The target was a DNA binding HTH domain-containing protein from an Acidobacteriota bacterium.

Target sequence: MPKSSKKKAPASRASGPARKIVPLATMEKQAIANALKVVNDDKLKAARLLGIGKTTLYRKLKEYGW
Starting antibody, heavy-chain and light-chain variable domains: VH: QVQLVQSGAEVKKPGSSVKVSCKAFGGIPIVNRWSWVRQAPGQGLEWMGRISSFPNIENYAQKFQGRVTLIADKSTNTAYMELSSLRSEDTAVYYCAGWMKSDRGPYHAIWGQGTMVTVSS VL: DIQMTQSPSSLSASVGDRVTITCRASQGVDPHLAWYQQKPEKAPKSLIYAASDLQSGVPSRFSGSGSGTDFTLTISSLQPEDFATYYCQQFVFAPRTFGGGTKVEIK

Computed backbone of the complex, before any changes:
């Protein structure tokens, strides 16, 4: 007999704070920030981890003033 | 206009520690990126480290690793640099530099006036 | 660590001269190279951000160029207030290394 994997939230109850809608550009900026943190600000390593060209990363960093 | 004001000159004995403050004035956005640079008498600029809040990163030059601590206090818009185990070769002017975005312009790089730290017996 | 080599280490020039200072990095750092001006007994002043971006309030006679490992600061017509020491700095890698400086003196 399979175990019940169904989880049902109460239908009439708010389950917490409203879900935050985050623009795609904000998610991209956060991903770049996280990569820089992981690699201790080594921008070439960050580009490799993010799977993007260094020129693309550098353009984004210039746009952010980083 | 934002200005960075550093704490006053200090005379220290070898083996002690120093803590230099750098406060941003001007009623302006929180400074998000701080750098610390020193200059020994008659010498060039030497980068010590940086601290930022987004991205949340601290970096230190290898020669200072383990002796320098950087702190940024958003509530007072103040940064601190603490250097421990002082030696005579740590005698230098210590500068903070901050990067902030103005309301309508590009980022501005602003430097504090410098803090002379003299380490002597 | 990235080595930053400035040349010349010093130069003498007259008011009105065109001055060129070079900065060479041991690895590619473009566009993350800054230029600073420092007068005796004063804090450094930021001139150029990201190789060629002039900071607000800096006179247009200052310009920066270069890519990869080779960068240039140019003063198109030297003024009396431009006699100072100039530093480059890379900020692709930690530590964010400075060049050794170029002192521009009155001839």
């Amino acid at each position: 007999m399979p175990k019940s994997s169904k989880k049902k939230a109460p239908a009439s109850r708010a389950s917490g704070p409203a879900r935050k809608i985050v623009p795609l550009a904000t998610m991209e900026k956060q991903a770049i920030a996280n990569a820089l943190k992981v690699v201790n600000d080594d921008k070439l390593k960050a580009a490799r981890l993010l799977g993007i060209g260094k020129t693309t990363l550098y353009r984004k960093l210039k746009e952010y003033g980083w | 206009q934002v200005q960075l004001v550093q704490s006053g000159a200090e005379v220290k004995k070898p083996g002690s520690s120093v803590k230099v403050s750098c406060k941003a004035f001007g009623g302006i956005p929180i400074v998000n990126r701080w750098s610390w640079v020193r200059q020994a008498p008659g010498q060039g600029l030497e980068w010590m480290g940086r601290i930022s809040s987004f991205p949340n990163i601290e970096n230190y030059a290898q020669k200072f690793q383990g002796r320098v601590t950087l702190i940024a206090d958003k509530s007072t818009n103040t940064a601190y640099m603490e250097l421990s185990s002082l030696r005579s070769e740590d005698t230098a002017v210590y500068y903070c530099a901050g990067w902030m975005k103005s309301d309508r312009g590009p980022y501005h790089a602003i430097w504090g006036q410098g803090t002379m730290v003299t380490v002597s017996s | 660590d990235i080595q930053m080599t400035q040349s010349p280490s010093s130069l003498s020039a007259s008011v009105g001269d065109r001055v060129t200072i070079t900065c060479r990095a041991s690895q590619g750092v473009d566009p993350h190279l800054a230029w600073y001006q420092q007068k005796p007994e004063k804090a450094p002043k930021s001139l150029i951000y990201a190789a060629s971006d002039l900071q607000s309030g800096v006179p247009s006679r200052f310009s920066g160029s270069g890519s990869g490992t080779d960068f240039t600061l140019t003063i198109s017509s030297l003024q009396p207030e431009d006699f100072a020491t100039y530093y480059c700095q890379q900020f692709v890698f930690a530590p964010r290394t400075f060049g050794g400086g170029t002192k521009v003196e009155i001839k």

The effect of each substitution was inferred from how a structure prediction model scored the interface; structures and outcomes alike were computed, and none was measured.

The first step combined heavy-chain Asn32Ala, in the first heavy-chain loop, with light-chain Arg96Tyr, in the third light-chain loop. The starting antibody had no settled predicted pose, so no contacts could be assigned to either old residue. Checked in silico, the pair looked like a plain binder upgrade, and both substitutions entered the working design. Tyr96 now formed a hydrogen bond to target Asp41, while Ala32 had no lasting contact. Tyrosine may suit this site because it offers a polar group without adding positive charge to a lysine-rich surface.

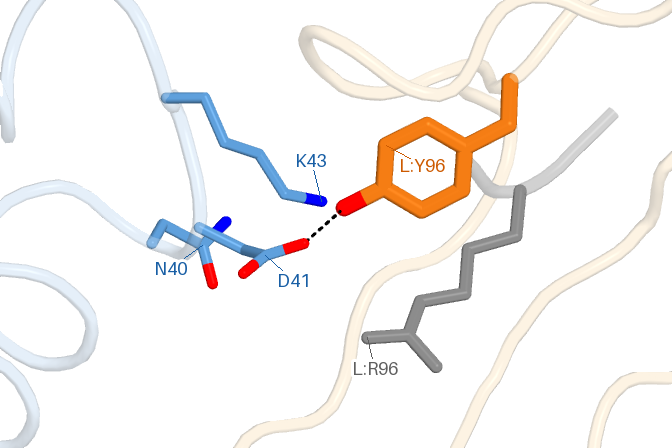
Light-chain Arg96Tyr with target residues Asn40, Asp41 and Lys43; the old side chain is gray, the new one orange and the target's residues blue. Each close-up shows one of several predicted models, with close polar atoms joined by dashes; the discussion ignores those that don't recur across predictions.

The second step paired heavy-chain Phe54Ile with light-chain Asp53Asn, both in second loops. Phe54 had packed against target Trp66, and Asp53 had held target Tyr58 by a hydrogen bond and target Lys62 by a salt bridge. It seemed that the pair, when placed in the working design, was strongly unfavorable to predicted binding, and it was dropped. The model no longer settled on a pose, so no new contacts could be read. Asparagine has no charge with which to keep the salt bridge, a likely part of the loss, but the share due to Ile54 is unknown.

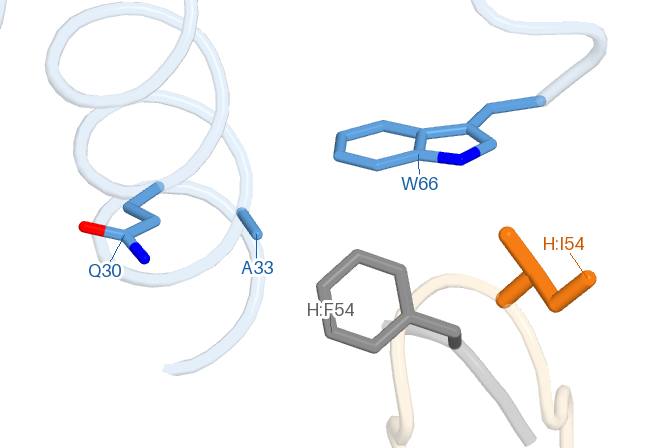
Heavy-chain Phe54Ile with target residues Gln30, Ala33 and Trp66.

In the third step, light-chain Asp53Met was joined by light-chain Phe93Lys, in the third loop. Asp53 made the Tyr58 and Lys62 contacts just described, and Phe93 packed against target Asp42. The variant's predicted grip on the target was far looser than before, so the working design stayed as it was. Again no dependable pose emerged. Methionine, like asparagine, cannot form a salt bridge with Lys62, which may have contributed; the effect of Lys93 could not be separated.

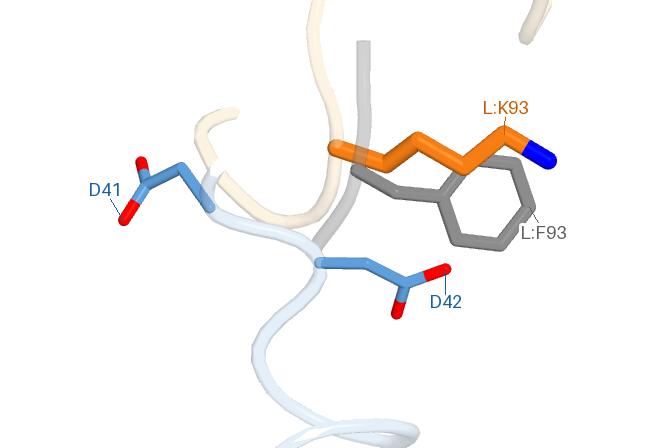
Light-chain Phe93Lys with target residues Asp41 and Asp42.

The fourth step changed two light-chain residues, His32Trp in the first loop and Phe91Ser in the third. His32 had packed against target Lys43 and Tyr58, while Phe91 had contributed a backbone hydrogen bond to Lys43. The variant was predicted to gain affinity for the target, by a plain margin, and was carried forward. Trp32 covered Lys43, Lys54, Leu57 and Tyr58, and Ser91 kept the backbone hydrogen bond. The larger aromatic surface of tryptophan probably helped, while the phenylalanine side chain at position 91 appeared dispensable.

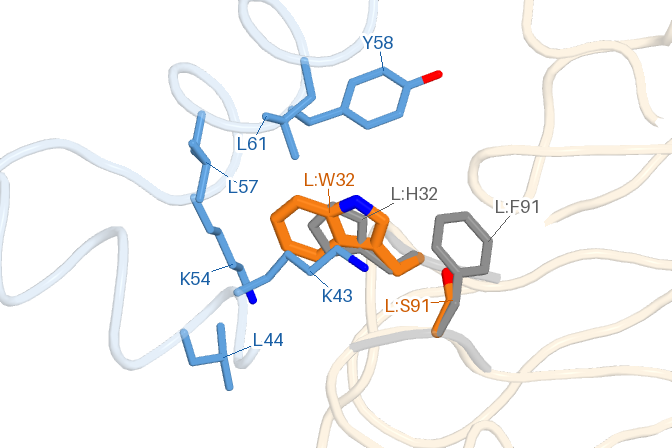
Light-chain His32Trp and Phe91Ser with target residues Lys43, Leu44, Lys54, Leu57, Tyr58 and Leu61.

The fifth step covered heavy-chain Pro55Ser and Asn56Leu, neighbors in the second loop. Pro55 had packed against target Ala33, Leu36 and Trp66; Asn56 had made only slight contact with target Lys37. Predicted outcome: a plain loss of affinity, and neither substitution was kept. Ser55 retained only Trp66, and Leu56 found no stable partner. The pose also shifted, with heavy-chain Ile57 exchanging Leu36, Lys37 and Asp41 for Trp66. Serine's smaller, more polar side chain may have suited the nonpolar patch less well than proline.

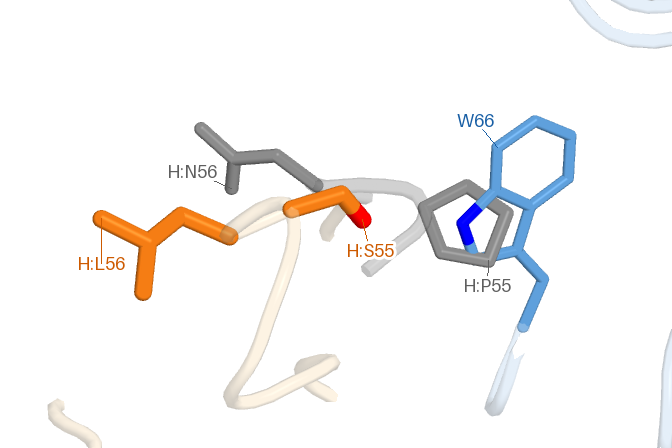
Heavy-chain Pro55Ser and Asn56Leu with target residue Trp66, the old binder laid onto the new pose.

The sixth step placed heavy-chain Glu58Ser, in the second loop, alongside light-chain Pro31Trp, in the first. Glu58 had made a glancing contact with target Asn40, and Pro31 had packed against target Tyr58. Checked in silico, the pair looked like a plain binder downgrade and was not adopted. Ser58 touched Asn40 as lightly as before. Trp31 gained Lys54 and Thr55 while keeping Tyr58, but neighboring Trp32 lost Lys54 and Leu57. Two bulky side chains in a row may have competed for the same surface.

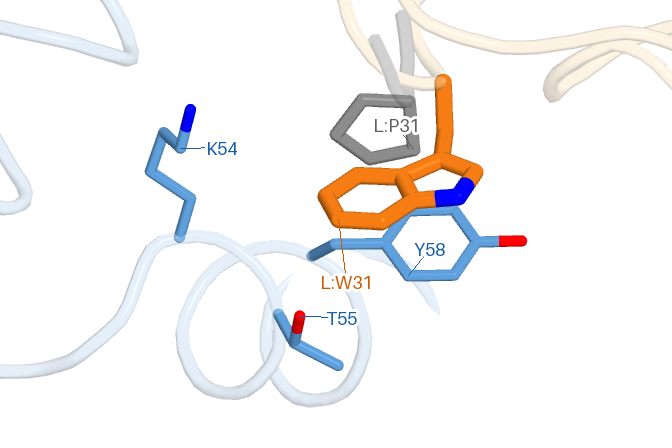
Light-chain Pro31Trp with target residues Lys54, Thr55 and Tyr58.

The seventh step combined heavy-chain Phe54Tyr with light-chain Tyr96His. Phe54 had packed against target Ala33 and Trp66 and formed a backbone hydrogen bond to Trp66; Tyr96 had its hydrogen bond to Asp41. It seemed that the pair was unfavorable to predicted binding, by a plain margin, and the working design was retained. His96 preserved the bond to Asp41, but Tyr54 kept neither packing contact and made a backbone hydrogen bond to target Lys29 instead. The pose shifted as well. The added hydroxyl may have fitted poorly against a largely nonpolar patch.

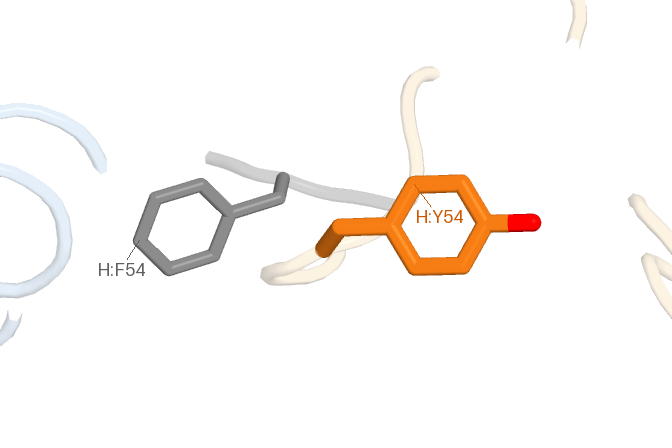
Heavy-chain Phe54Tyr, the old binder laid onto the new pose, with no target residue close enough to be drawn.

The eighth step introduced heavy-chain Arg33Thr, in the first loop, and light-chain Val92Leu, in the third. Arg33 had grazed target Trp66; Val92 had shared a backbone-to-backbone hydrogen bond with Lys43 and packed against target Leu44. The variant's predicted grip on the target was plainly tighter than before, and both substitutions were carried forward. The Thr33 side chain formed a hydrogen bond to the backbone of target Gly65. Leu92 kept its earlier contacts, added a second backbone hydrogen bond to Lys43 and packed against that residue too. Leucine's greater nonpolar bulk probably helped, although some heavy-chain packing on Leu36 and Lys37 was lost.

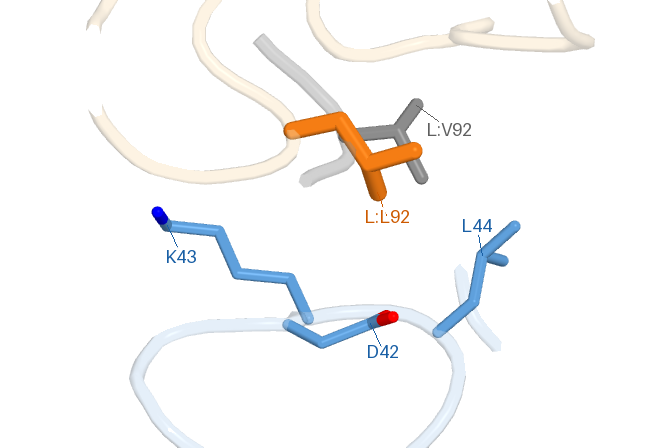
Light-chain Val92Leu with target residues Asp42, Lys43 and Leu44.

The ninth step tested heavy-chain Ser52Ile, in the second loop, with light-chain Phe93Val. Ser52 had made slight contact with Trp66, and Phe93 had packed against Asp42. The variant was predicted to lose affinity for the target, by a plain margin, and was set aside. Ile52 did pack against Trp66, and Val93 still met Asp42. However, the backbone hydrogen bonds from heavy-chain Phe54 to Lys29 and from Asn56 to Lys37 disappeared, which may have outweighed the added nonpolar contact.

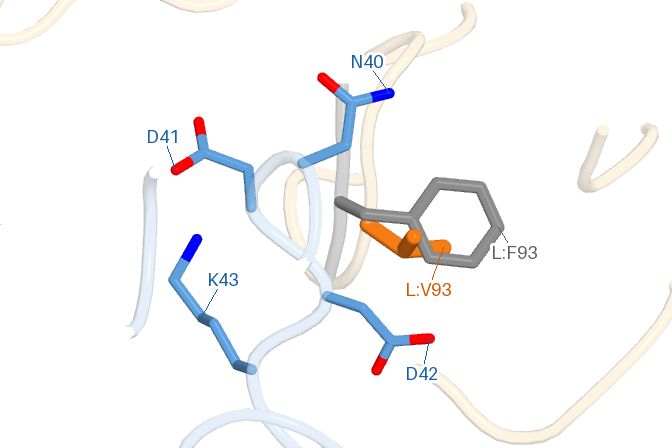
Light-chain Phe93Val with target residues Asn40, Asp41, Asp42 and Lys43.

The tenth step changed light-chain Phe93Leu and Tyr96Glu. Phe93 packed against Asp42, while Tyr96 formed hydrogen bonds to Asp41 and Lys43 and packed against Asp41. Predicted outcome: a large loss of affinity, leaving the working design unchanged. Leu93 still reached Asp42, but Glu96 now sat close to Asp41, and the pose shifted. Repulsion between these two negative charges is a likely contributor.

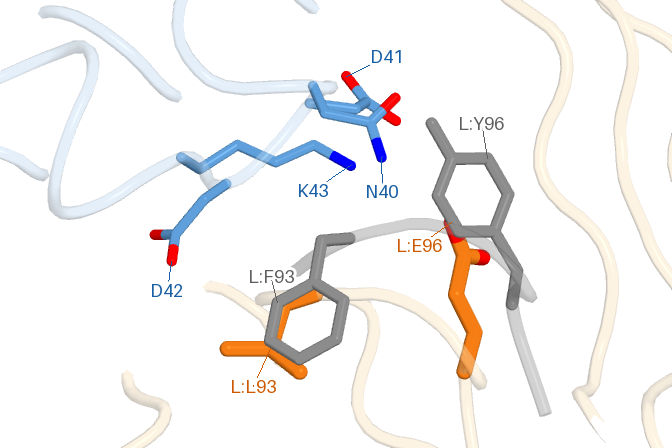
Light-chain Phe93Leu and Tyr96Glu with target residues Asn40, Asp41, Asp42 and Lys43.

The eleventh step joined heavy-chain Ile57Trp, in the second loop, to heavy-chain Gly105Arg, in the third. Ile57 had packed against Ala33 and Trp66, and Gly105 had made a backbone hydrogen bond to Lys62. Checked in silico, the pair looked like a plain binder downgrade and went no further. Trp57 moved to Leu36 and Lys37, while Arg105 had no stable contact. Arginine's positive charge may have been unwelcome near Lys62, but the pair leaves the blame undivided.

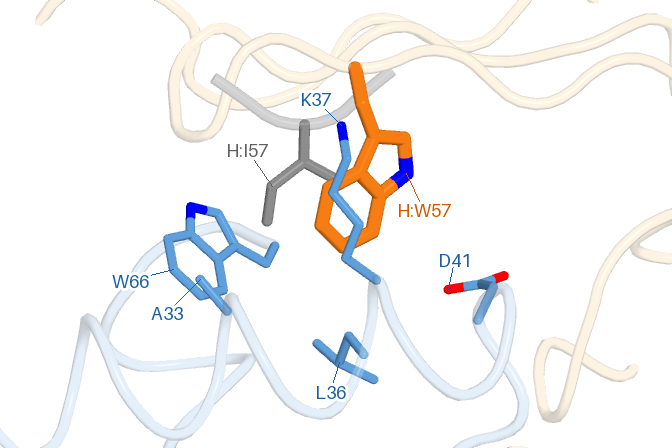
Heavy-chain Ile57Trp with target residues Ala33, Leu36, Lys37, Asp41 and Trp66.

The twelfth step returned to heavy-chain Ser52Ile, now with heavy-chain Glu58Ala. Ser52 still only brushed Trp66, and Glu58 had no lasting contact. It seemed that the pair was plainly unfavorable to predicted binding, so the working design stood. Ile52 again packed against Trp66, and Ala58 gained a backbone hydrogen bond to Lys37. Yet the pose shifted, Ile57 left Trp66, and the same backbone bonds from Phe54 and Asn56 vanished as in the ninth step. Isoleucine's bulk may have disturbed this loop.

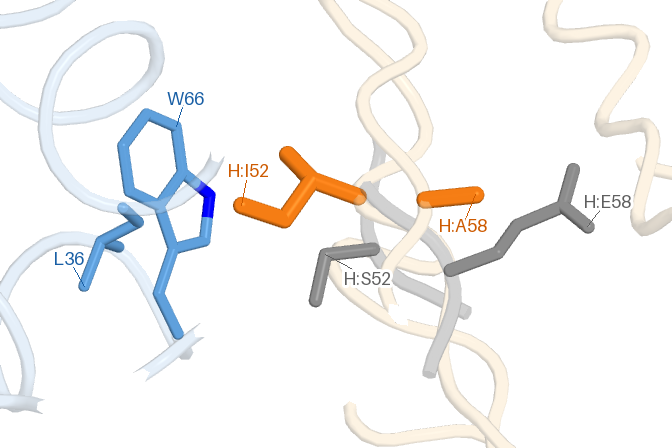
Heavy-chain Ser52Ile and Glu58Ala with target residues Leu36 and Trp66.

The thirteenth step put glycine at two positions, heavy-chain Ser53Gly and light-chain Ser91Gly. Ser53 had lightly touched Trp66, and Ser91 had made a backbone hydrogen bond to Lys43. The variant's predicted grip on the target was far looser than before, and it was rejected. Gly91 kept its bond, but adjacent Leu92 lost one backbone bond to Lys43 and its packing there, and light-chain Ala94 lost its backbone bond to Asp41. Glycine's flexibility may have loosened the light-chain loop.

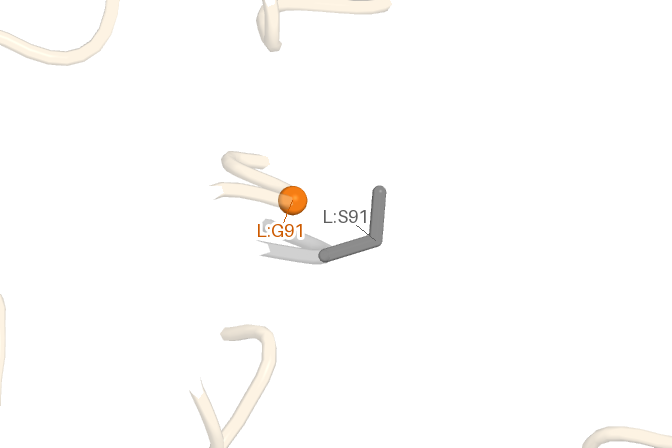
Light-chain Ser91Gly, with no target residue close enough to be drawn.

The fourteenth step paired light-chain Tyr49Phe, in the framework, with light-chain Ser91Arg. Tyr49 had packed against Tyr58 and Lys62; Ser91 made its backbone bond to Lys43. The variant was predicted to lose a large amount of affinity, and the working design was kept. Phe49 retained only slight contact with Tyr58, and light-chain Ala50 lost its backbone bond there. Arg91 kept the Lys43 bond, but placing another positive charge near that lysine may have been costly. A regained salt bridge from Asp53 to Lys62 did not rescue the prediction.

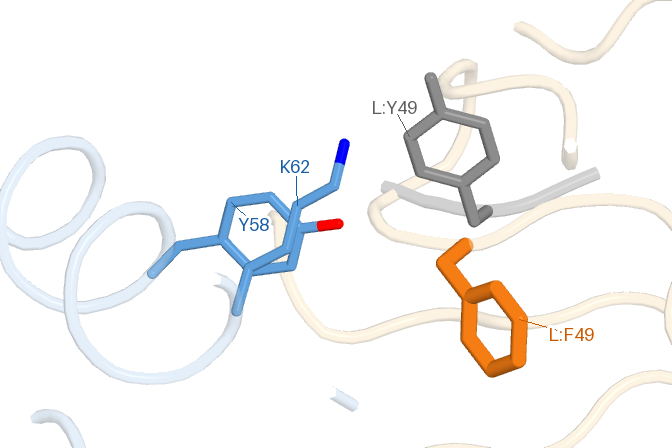
Light-chain Tyr49Phe with target residues Tyr58 and Lys62.

The fifteenth step combined heavy-chain Tyr107Leu, in the third loop, with light-chain Leu92Gly. Tyr107 had packed against Tyr58, Lys62 and Gly65, its side chain bonding to the backbone of Trp66; Leu92 had its two Lys43 hydrogen bonds and packing on Lys43 and Leu44. Predicted outcome: a large loss of affinity, with neither substitution retained. Leu107 reached only Lys62, and Gly92 kept only the backbone-to-backbone bond. Both replacements removed side-chain contacts, a plausible reason for the loss.

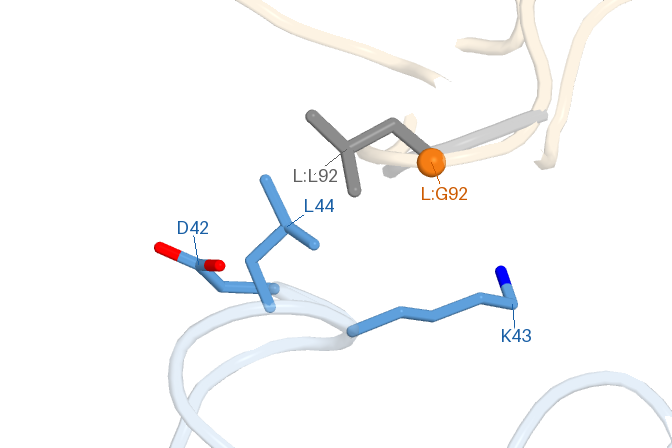
Light-chain Leu92Gly with target residues Asp42, Lys43 and Leu44.

The sixteenth step changed heavy-chain Ser53Asp and Asn56Tyr. Ser53 had brushed Trp66, and Asn56 had supplied a backbone hydrogen bond to Lys37. Checked in silico, the pair looked like a severe binder downgrade, and the working design was left intact. Asp53 found no stable partner, although Tyr56 kept the backbone bond. The pose shifted, and the light chain lost its Asp30 salt bridge and Pro31 packing at Lys54. The contacts do not show which substitution caused this.

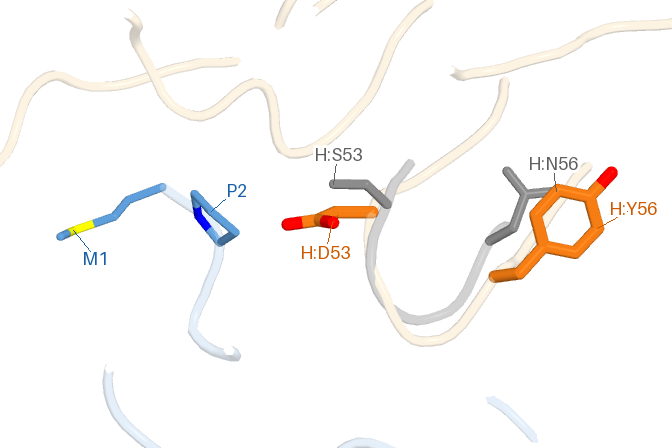
Heavy-chain Asn56Tyr and Ser53Asp with target residues Met1 and Pro2.

The best design overall was therefore the one reached at the eighth step, carrying heavy-chain Asn32Ala and Arg33Thr and light-chain His32Trp, Phe91Ser, Val92Leu and Arg96Tyr. Its predicted binding was far better than that of the starting antibody, with a confident modelled interface.

Best design: VH: QVQLVQSGAEVKKPGSSVKVSCKAFGGIPIVATWSWVRQAPGQGLEWMGRISSFPNIENYAQKFQGRVTLIADKSTNTAYMELSSLRSEDTAVYYCAGWMKSDRGPYHAIWGQGTMVTVSS VL: DIQMTQSPSSLSASVGDRVTITCRASQGVDPWLAWYQQKPEKAPKSLIYAASDLQSGVPSRFSGSGSGTDFTLTISSLQPEDFATYYCQQSLFAPYTFGGGTKVEIK

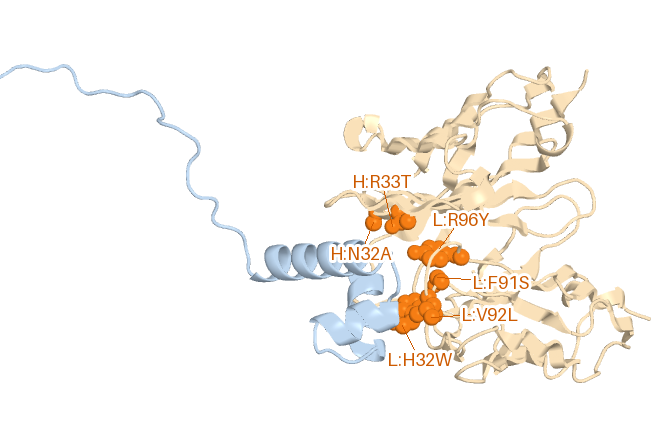
The whole final complex, with the target pale blue, the binder pale orange and the side chains that differ from the start shown as orange spheres.

For this target, the predictions favor a light chain that grips the Lys43 region with nonpolar bulk and an intact loop backbone: tryptophan at 32, leucine at 92 and a small residue, serine, at 91. Tyrosine is favored at 96, where it meets Asp41 and Lys43; glutamate there brought a negative charge close to Asp41. Phenylalanine at 93 and tyrosine at 49 also appear worth keeping. On the heavy chain, the predictions favor phenylalanine at 54, proline at 55 and isoleucine at 57 near Ala33 and Trp66, threonine at 33 for Gly65, and tyrosine at 107 for Tyr58, Lys62 and the Trp66 backbone. Small serine at 52 is preferred, since isoleucine accompanied a predicted loss with two different partners. Added positive charge near the target's lysines, and glycine in the light chain's third loop, look best avoided. Every step changed two residues at once, so these remain leads from paired substitutions, not isolated effects.